Mutations in a nanobody designed against a restriction endonuclease

The target was a restriction endonuclease from Clostridium estertheticum, possibly one domain of the full protein.

Target sequence: MTGIEFEIFIEKLFQCLGYTTVITKASGDQGVDLIIVKNNYKIGVQAKCYSNKVSNSAIQEVVAGRKYYKCDKVMVVTNNFFTKSAVELAKVNDVTLWNRETLNKKIKEIF

Starting nanobody, numbered sequentially rather than by an antibody scheme: EVQLVESGGGLVQAGGSLRLSCVASGIIYSDDLMAWYRQPPGNERDWVATIMFSFTYYADSVKGRFTVSRDNAKNTLYLQMNSLEPEDTATYYCWDYKRKIWGQGTLVTVSS

Structure prediction before any mutation:
């Protein structure tokens, strides 16, 4: 299972939720893996498929990507969980987090 | 045009196991989003499991007991159901999200 496969899965999930989606060129390029748009509201998304909890470095990357891609908001999505420090940093920087539990709920809403 | 046909349902005692199959008449790709649903008698369809690539997601009620898998060479989606409970009694359907098609269903009855 590769990070690219997870990005494609997350893209299809957001398409199911009614977003227009664009995958950015390179993994890790400016901290955003895909951009989703609905009603002219632009969200930068970072998708992390890790065997371990997602650390605050992912939050730092996506915050930088917000400015670069001129997004209204940014988020990090994972099939795992976030460290306590990542959750704290996301709260301060207004970064939306989807962990495994949130992702499972969204899958149920679609299906 | 692709059609989905479920099979493998039947009567089983509580604690037993069954493996359901969903065979597609056309090619299913690894990046196709596929799911299992079930409809208990007199109730709405409930989501059971989703697969895309090697990613799998499960409803809480079946987590740890059911396993979804795919054999792309056979254009077949599987649902391995272990530790069956009477509450698992339902007609089970497979779903292809991209093509928006359902199978006709296969009935699973779990007796106490």
């Amino acid at each position: 299972m590769t990070g690219i496969e997870f990005e494609i899965f997350i893209e299809k999930l957001f398409q199911c939720l009614g977003y227009t989606t664009v995958i950015t060129k390179a993994s890790g390029d400016q901290g955003v893996d895909l951009i989703i748009v609905k009603n002219n509201y632009k969200i930068g998304v970072q998708a992390k498929c890790y065997s371990n909890k997602v650390s605050n470095s992912a939050i730092q990357e996506v915050v930088a990507g917000r400015k670069y891609y001129k997004c209204d908001k940014v988020m990090v999505v994972t099939n795992n969980f976030f460290t306590k420090s990542a959750v704290e940093l996301a709260k301060v920087n207004d970064v939306t987090l989807w962990n495994r539990e949130t992702l499972n709920k969204k899958i149920k809403e679609i299906f | 045009e692709v059609q989905l046909v479920e099979s493998g349902g039947g009567l089983v005692q509580a604690g037993g196991s069954l493996r359901l199959s969903c065979v597609a008449s056309g090619i299913i790709y690894s990046d196709d989003l596929m799911a299992w649903y079930r409809q208990p008698p007199g109730n709405e369809r409930d989501w059971v499991a989703t697969i895309m690539f090697s990613f799998t997601y499960y409803a809480d009620s079946v987590k740890g007991r059911f396993t979804v898998s795919r054999d792309n060479a056979k254009n077949t989606l599987y649902l391995q159901m272990n530790s069956l409970e009477p509450e698992d009694t339902a007609t089970y359907y497979c779903w292809d999200y991209k093509r928006k098609i359902w199978g006709q269903g296969t009935l699973v009855t779990v007796s106490s």

All structures and outcomes here were predicted by computation and judged at the binding interface, not measured.

1. Y57N, in the nanobody's CDR2, was predicted to be strongly deleterious. In the starting design, Tyr57 lay against the target's Phe9, Leu103 and Ile107, a hydrophobic patch on its helices. Asparagine is short and polar, so it probably could not cover that surface. The candidate could not be placed reliably on the target, and the starting design remained the running best.

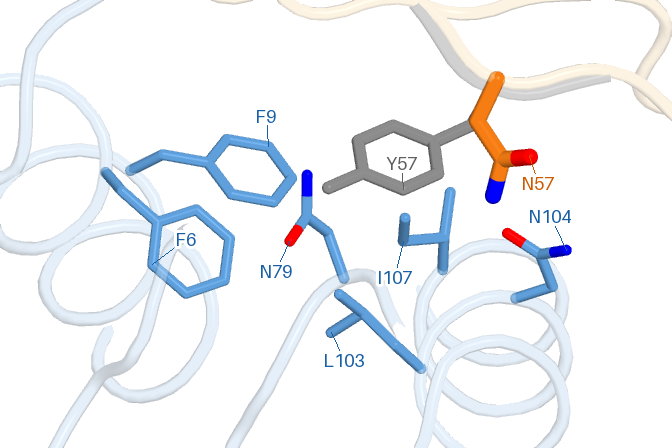
Y57N laid onto the earlier design's pose near target Phe9, Leu103 and Ile107, with the old side chain gray, the new one orange and target residues blue. Only one of the repeated predictions is pictured each time, with dashes for its possible hydrogen bonds; the text goes by what most predictions agree on, which may be fewer bonds.

2. L33R in CDR1, together with T50L in CDR2, ranked far worse. Leu33 had touched the target's Phe9 and Phe111, and Thr50 had also met Phe111, the target's C-terminal residue. No dependable binding mode emerged. Arginine may have brought a charge into a greasy site, or leucine may have crowded it, but the pair did not separate these possibilities.

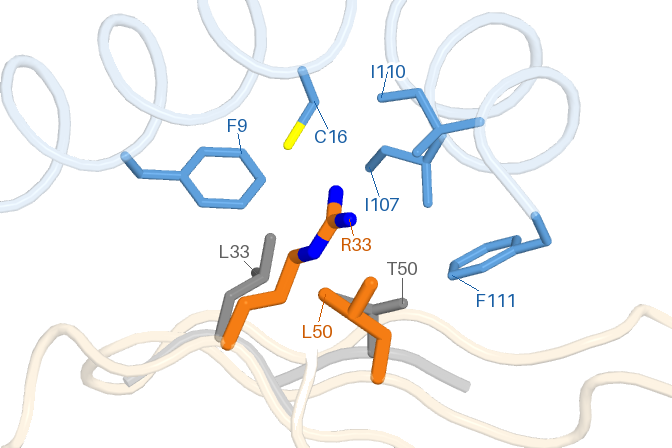
L33R and T50L beside target Phe9, Ile107 and Phe111.

3. With F53V in CDR2, the modelled interaction got weaker. The ring of Phe53 had rested on Glu5 and Ile8 of the target's N-terminal helix. Valine kept the hydrophobic character but probably lacked the reach to cover those side chains, although the candidate's position was too uncertain to confirm this.

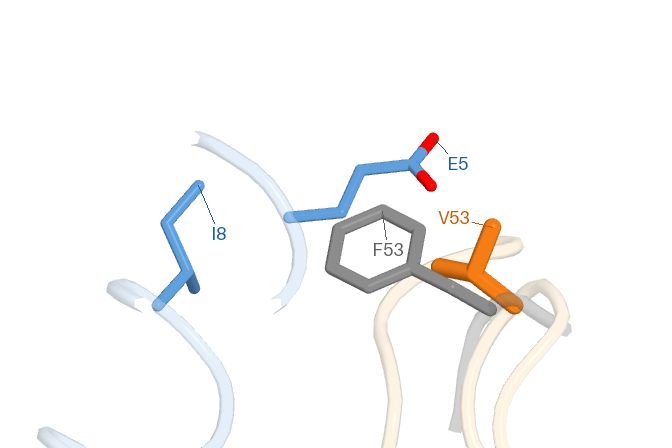
F53V laid onto the earlier design's pose, with target Glu5 and Ile8.

4. F55R, also in CDR2, was predicted to weaken binding greatly. Phe55 had nestled among the target's Met1, Glu5, Phe6, Phe9 and Cys49. Arginine might have paired with Glu5, but the surroundings were mostly nonpolar and would offer little to a charged group. The prediction did not settle on a trustworthy complex.

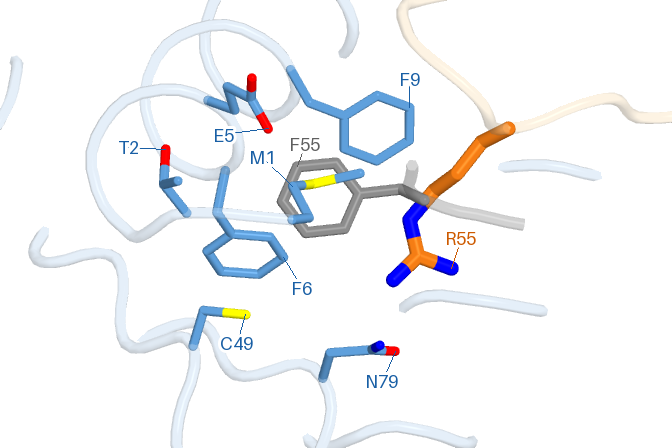
F55R among target Met1, Glu5, Phe6, Phe9 and Cys49.

5. T50F ranked worse than the running best. The small Thr50 side chain had sat against the target's Phe111, and a second aromatic ring there could in principle have stacked with it. Instead the docking became uncertain, which suggested that there was too little room for a ring.

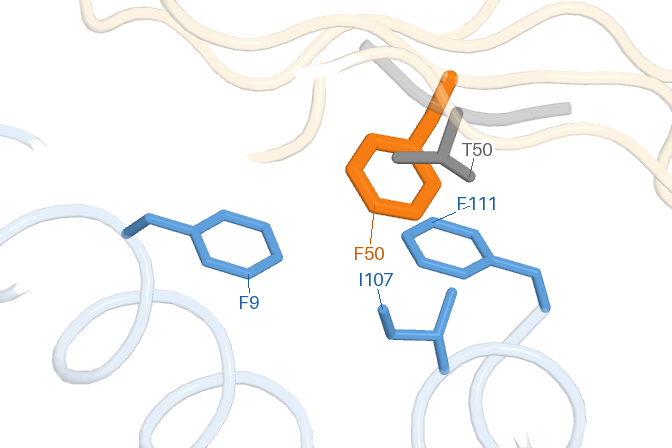
T50F near target Phe9, Ile107 and Phe111.

6. D31I, in CDR1, made the modelled interaction much weaker. Asp31 had held the target's Lys12 through a salt bridge and a backbone hydrogen bond. Isoleucine still has a backbone to offer but cannot pair with a positive charge, so the missing carboxylate was the likely cause. The candidate gave no reliable arrangement to inspect.

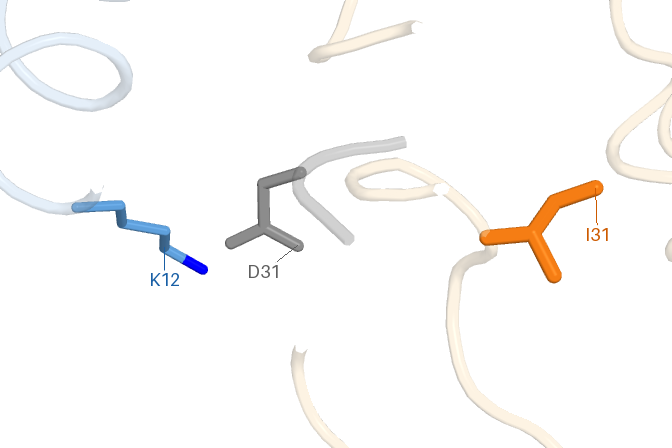
D31I laid onto the earlier design's pose, with target Lys12.

7. The combination of L33F and T50K was predicted to be highly deleterious. Both original nanobody residues had bordered the target's Phe111, with Leu33 also reaching Phe9, and the new contacts could not be determined. A lysine charge in this nonpolar spot was a plausible problem, but the phenylalanine was not tested separately and could be neither blamed nor cleared.

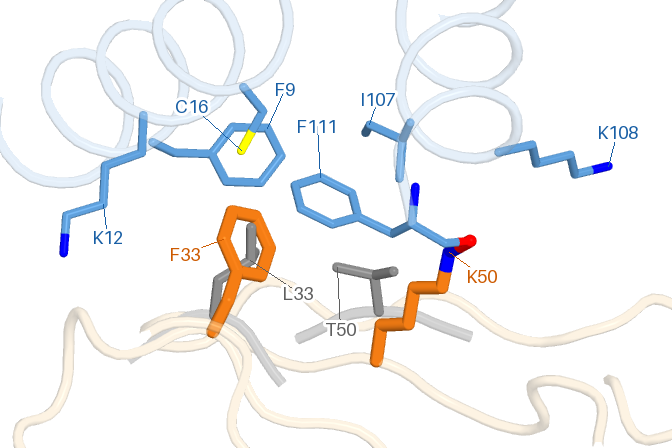
L33F and T50K near target Phe9, Ile107 and Phe111.

8. F53N with S54L ranked far worse. Phe53 had covered the target's Glu5 and Ile8, whereas Ser54 had only brushed Met1 and Glu5. This candidate also lacked a credible docked position. Losing the ring would fit the earlier result with valine, though a bulky leucine in this part of CDR2 may have added to the penalty.

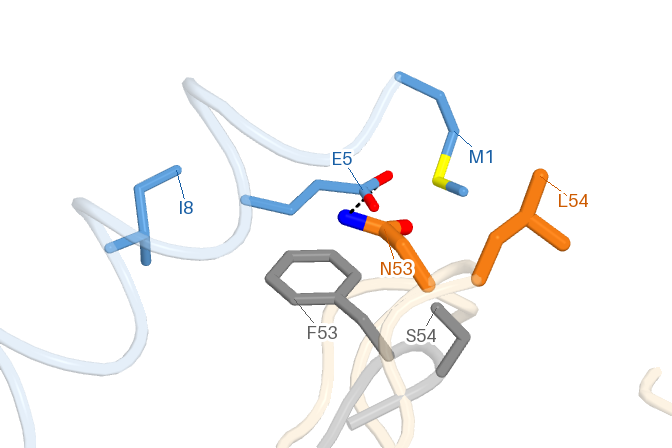
F53N and S54L beside target Met1, Glu5 and Ile8.

9. Y57F, combined with Y97V in CDR3, was predicted to be beneficial. Phe57 stayed against the target's Phe9 and Ile107 but no longer met Leu103. Val97 kept the tyrosine's contact with target Phe111 while giving up Cys16, and the nanobody's Ala35 now reached Phe111 too. Both mutations removed a hydroxyl near hydrophobic surface, which may have allowed a closer fit, but neither could be credited alone. The pair was carried forward as the running best.

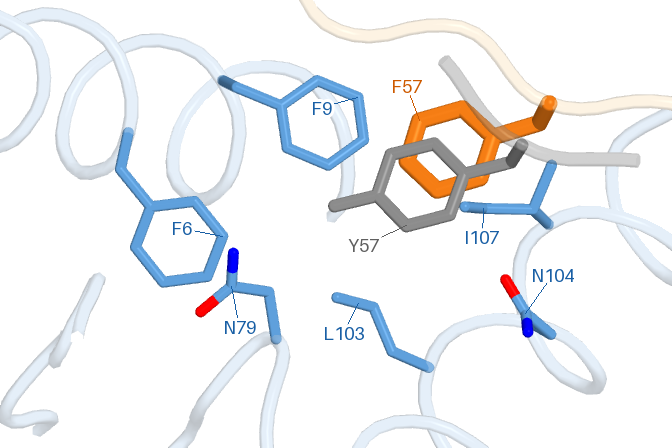
Y57F near target Phe9, Leu103, Asn104 and Ile107.

10. A35Q, in CDR1, was predicted to weaken binding sharply. Ala35 had just come into contact with the target's Phe111, using nothing more than a methyl group. Glutamine is longer and polar, and it probably took up space that the target's ring needed. No convincing complex was obtained.

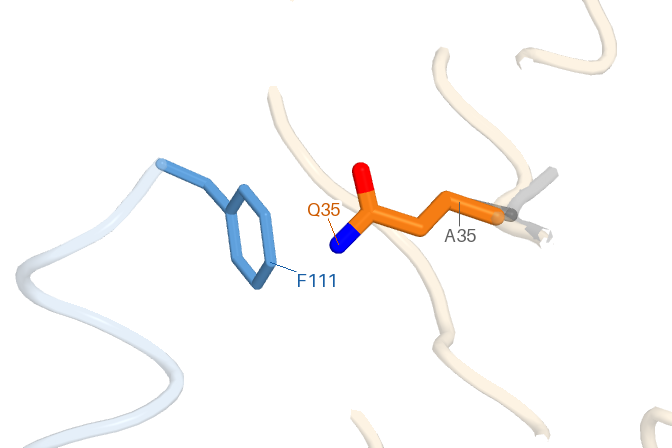
A35Q next to target Phe111.

11. The modelled interaction got weaker with T50M. Where Thr50 had touched only the target's Phe111, methionine extended to Phe9 and Ile107 as well. However, the nanobody's Ala35 lost Phe111 and its Phe55 lost Phe9. The longer side chain seemed to gain contacts at its neighbours' expense, consistent with the crowding suspected for phenylalanine at this position.

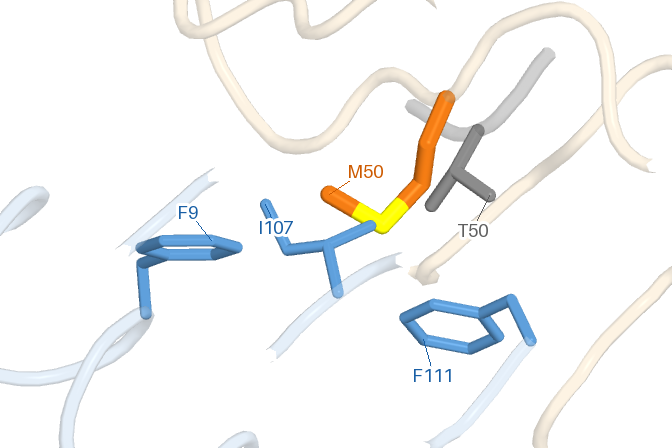
T50M with target Phe9, Ile107 and Phe111.

12. L33W ranked better. In the running best, Leu33 only grazed the target's Phe9, Lys12, Cys16 and Phe111, whereas tryptophan made firm contact with Phe9, Ile107 and Phe111. The broad indole probably filled a hollow that leucine had left partly empty. Elsewhere, the nanobody's Phe57 picked up target Asn104 and its Met52 let go of Ile8. Trp33 joined Phe57 and Val97 in the new running best.

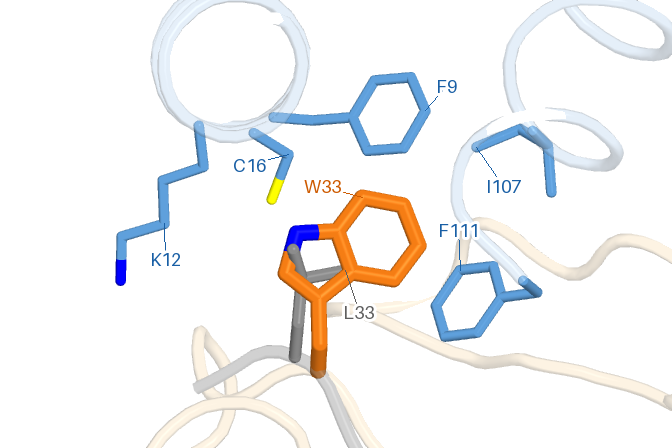
L33W among target Phe9, Lys12, Cys16, Ile107 and Phe111.

13. W33I with F55A was predicted to be neutral. Ile33 touched the target's Phe9, Lys12 and Phe111 but not Ile107, and Ala55 reached only Met1, in place of Glu5, Phe6, Phe9 and Cys49. The nanobody also shifted: its Ala35, Tyr37 and Trp47 came away from Phe111, while Asp46 formed a salt bridge with target Lys108, Trp47 met Asn104 and Thr50 met Ile107. These gains may have offset the losses, so the tie said little about either mutation alone. Neither was kept.

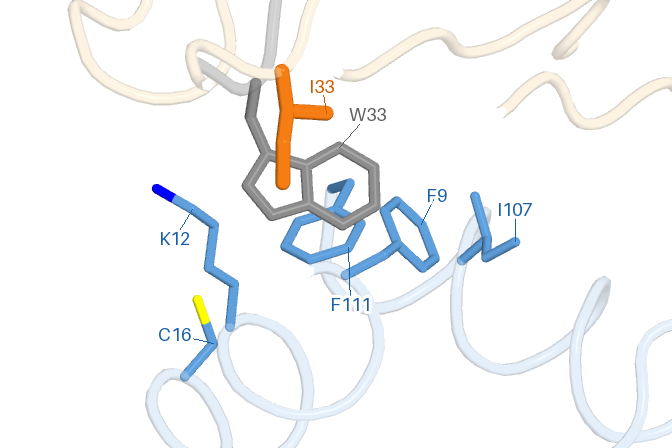
W33I near target Phe9, Lys12, Ile107 and Phe111.

14. F55L was predicted to strengthen binding. Leucine retained the target's Phe6 and Phe9, gave up Glu5 and Cys49, and added Met1. The nanobody's Trp33 also gained target Cys16 and its Phe53 gained Met1, although Trp47 lost Lys108. This site evidently did not require an aromatic ring, and the more compact hydrophobe may have let neighbouring residues settle closer. Leu55 was carried into the running best.

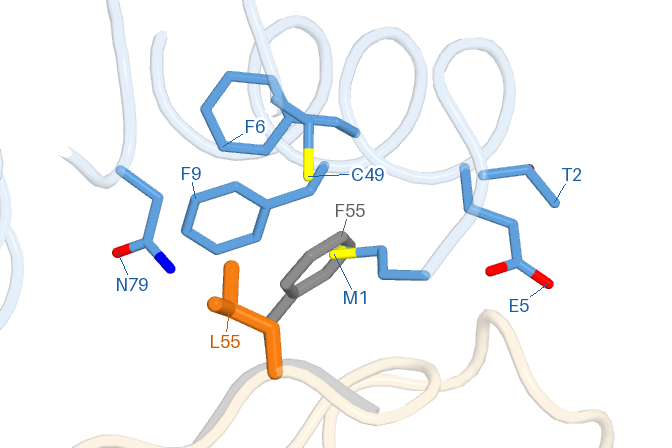
F55L among target Met1, Glu5, Phe6, Phe9 and Cys49.

15. S54G ranked worse. Serine and glycine both merely skimmed the target's Met1, so the local contacts did not explain the result. Farther away, the nanobody's Trp33 lost target Leu13 and Cys16, while Trp47 regained Lys108 and Met52 regained Ile8. Glycine may have loosened CDR2 and changed how the nanobody was seated.

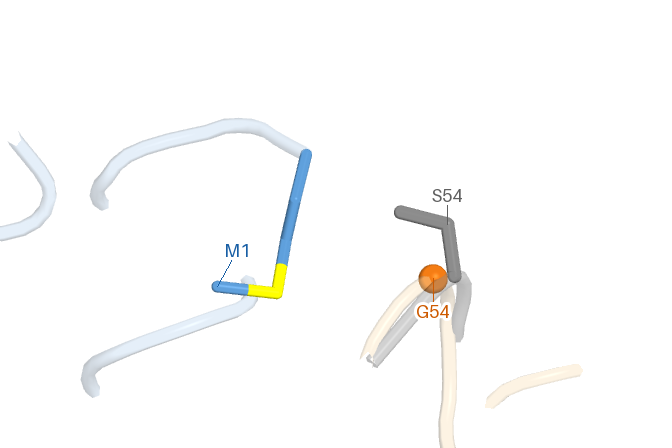
S54G beside target Met1.

16. With M52W in CDR2, the modelled interaction became far weaker. Met52 had lain along the target's Phe9 and Lys12, where a slender, flexible chain could follow the helix surface. A rigid indole was probably too large for that space, though the candidate's placement was too doubtful to show a specific clash.

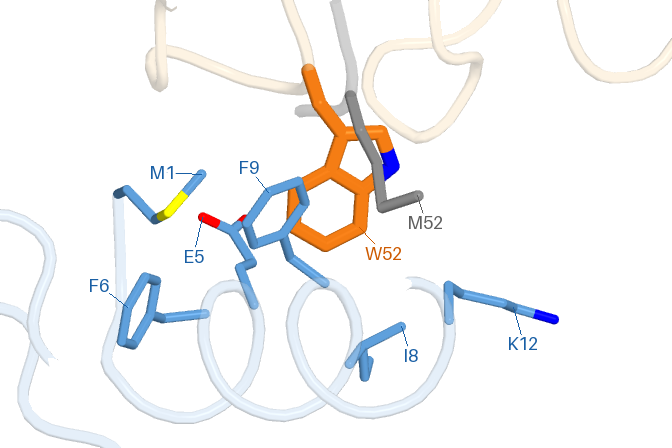
M52W near target Ile8, Phe9 and Lys12.

17. D31F was predicted to be severely deleterious. Asp31 still made its salt bridge and backbone hydrogen bond with the target's Lys12 in the running best, and without it no well-defined complex emerged. An aromatic ring can interact with a lysine, but here it did not rescue the design. Together with the isoleucine result, this pointed to a need for the charge pairing.

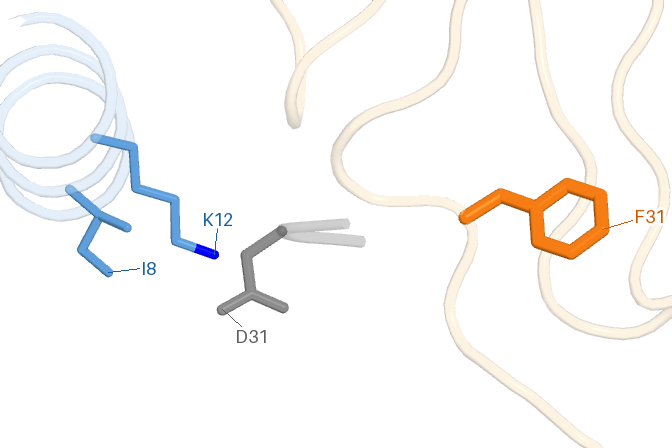
D31F laid onto the earlier design's pose, with target Ile8 and Lys12.

18. L55T ranked far worse. Threonine kept the target's Met1 and Phe9 but lost Phe6, and it brought a hydroxyl into largely nonpolar surroundings. Both changes probably mattered. Small size alone was an incomplete explanation, since alanine had been tolerated here, albeit alongside W33I and with the nanobody repositioned.

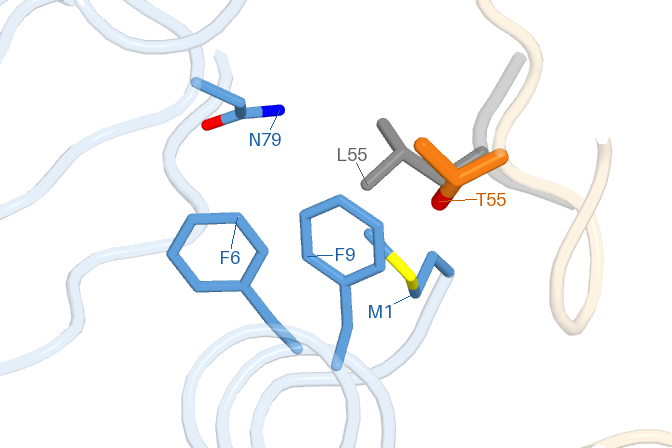
L55T with target Met1, Phe6 and Phe9.

The best design overall was candidate 14, carrying L33W, F55L, Y57F and Y97V. It ranked far better than the starting design, and its interface was predicted with confidence.

Final nanobody sequence: EVQLVESGGGLVQAGGSLRLSCVASGIIYSDDWMAWYRQPPGNERDWVATIMFSLTFYADSVKGRFTVSRDNAKNTLYLQMNSLEPEDTATYYCWDVKRKIWGQGTLVTVSS

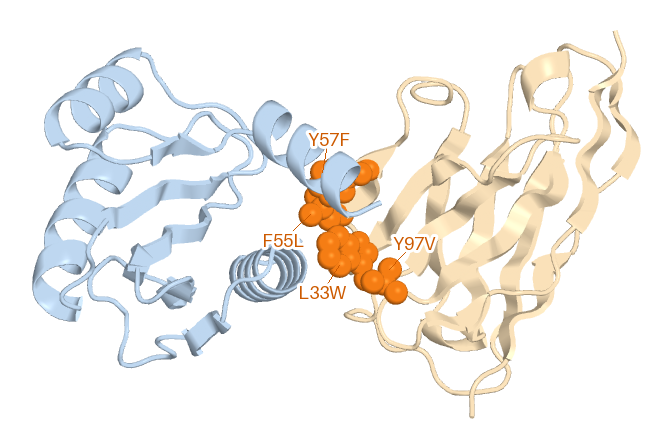
The whole final complex, with the target pale blue, the nanobody pale orange and the side chains that differ from the start as orange spheres.

The predictions favored a close hydrophobic fit around the target's Phe9, Ile107 and Phe111. Tryptophan at nanobody position 33 spanned all of these and extended to Lys12, Leu13 and Cys16. Leucine at 55 covered target Met1, Phe6 and Phe9, while phenylalanine at 57 lay against Phe9, Leu103, Asn104 and Ile107. Phe57 and Val97 were favored as a pair, with their separate contributions unresolved.

Around target Phe111, the models preferred small side chains at nanobody positions 35 and 50, accompanied by Val97 and the framework residues Tyr37 and Trp47. Along the target's N-terminal helix, they favored flexible methionine at 52, an aromatic ring at 53 and serine over glycine at 54. Aspartate at 31, paired with target Lys12, was the best-supported polar feature. The nanobody's Asp60 also formed a salt bridge with target Lys108 in the final model, but it was never varied.

The predictions argued against removing the acid at 31, enlarging 35, 50 or 52, shrinking 53, or putting polar or charged side chains at 55 or 57. Added bulk was favored at position 33, where there appeared to be space to fill, and disfavored where it seemed to crowd the existing contacts.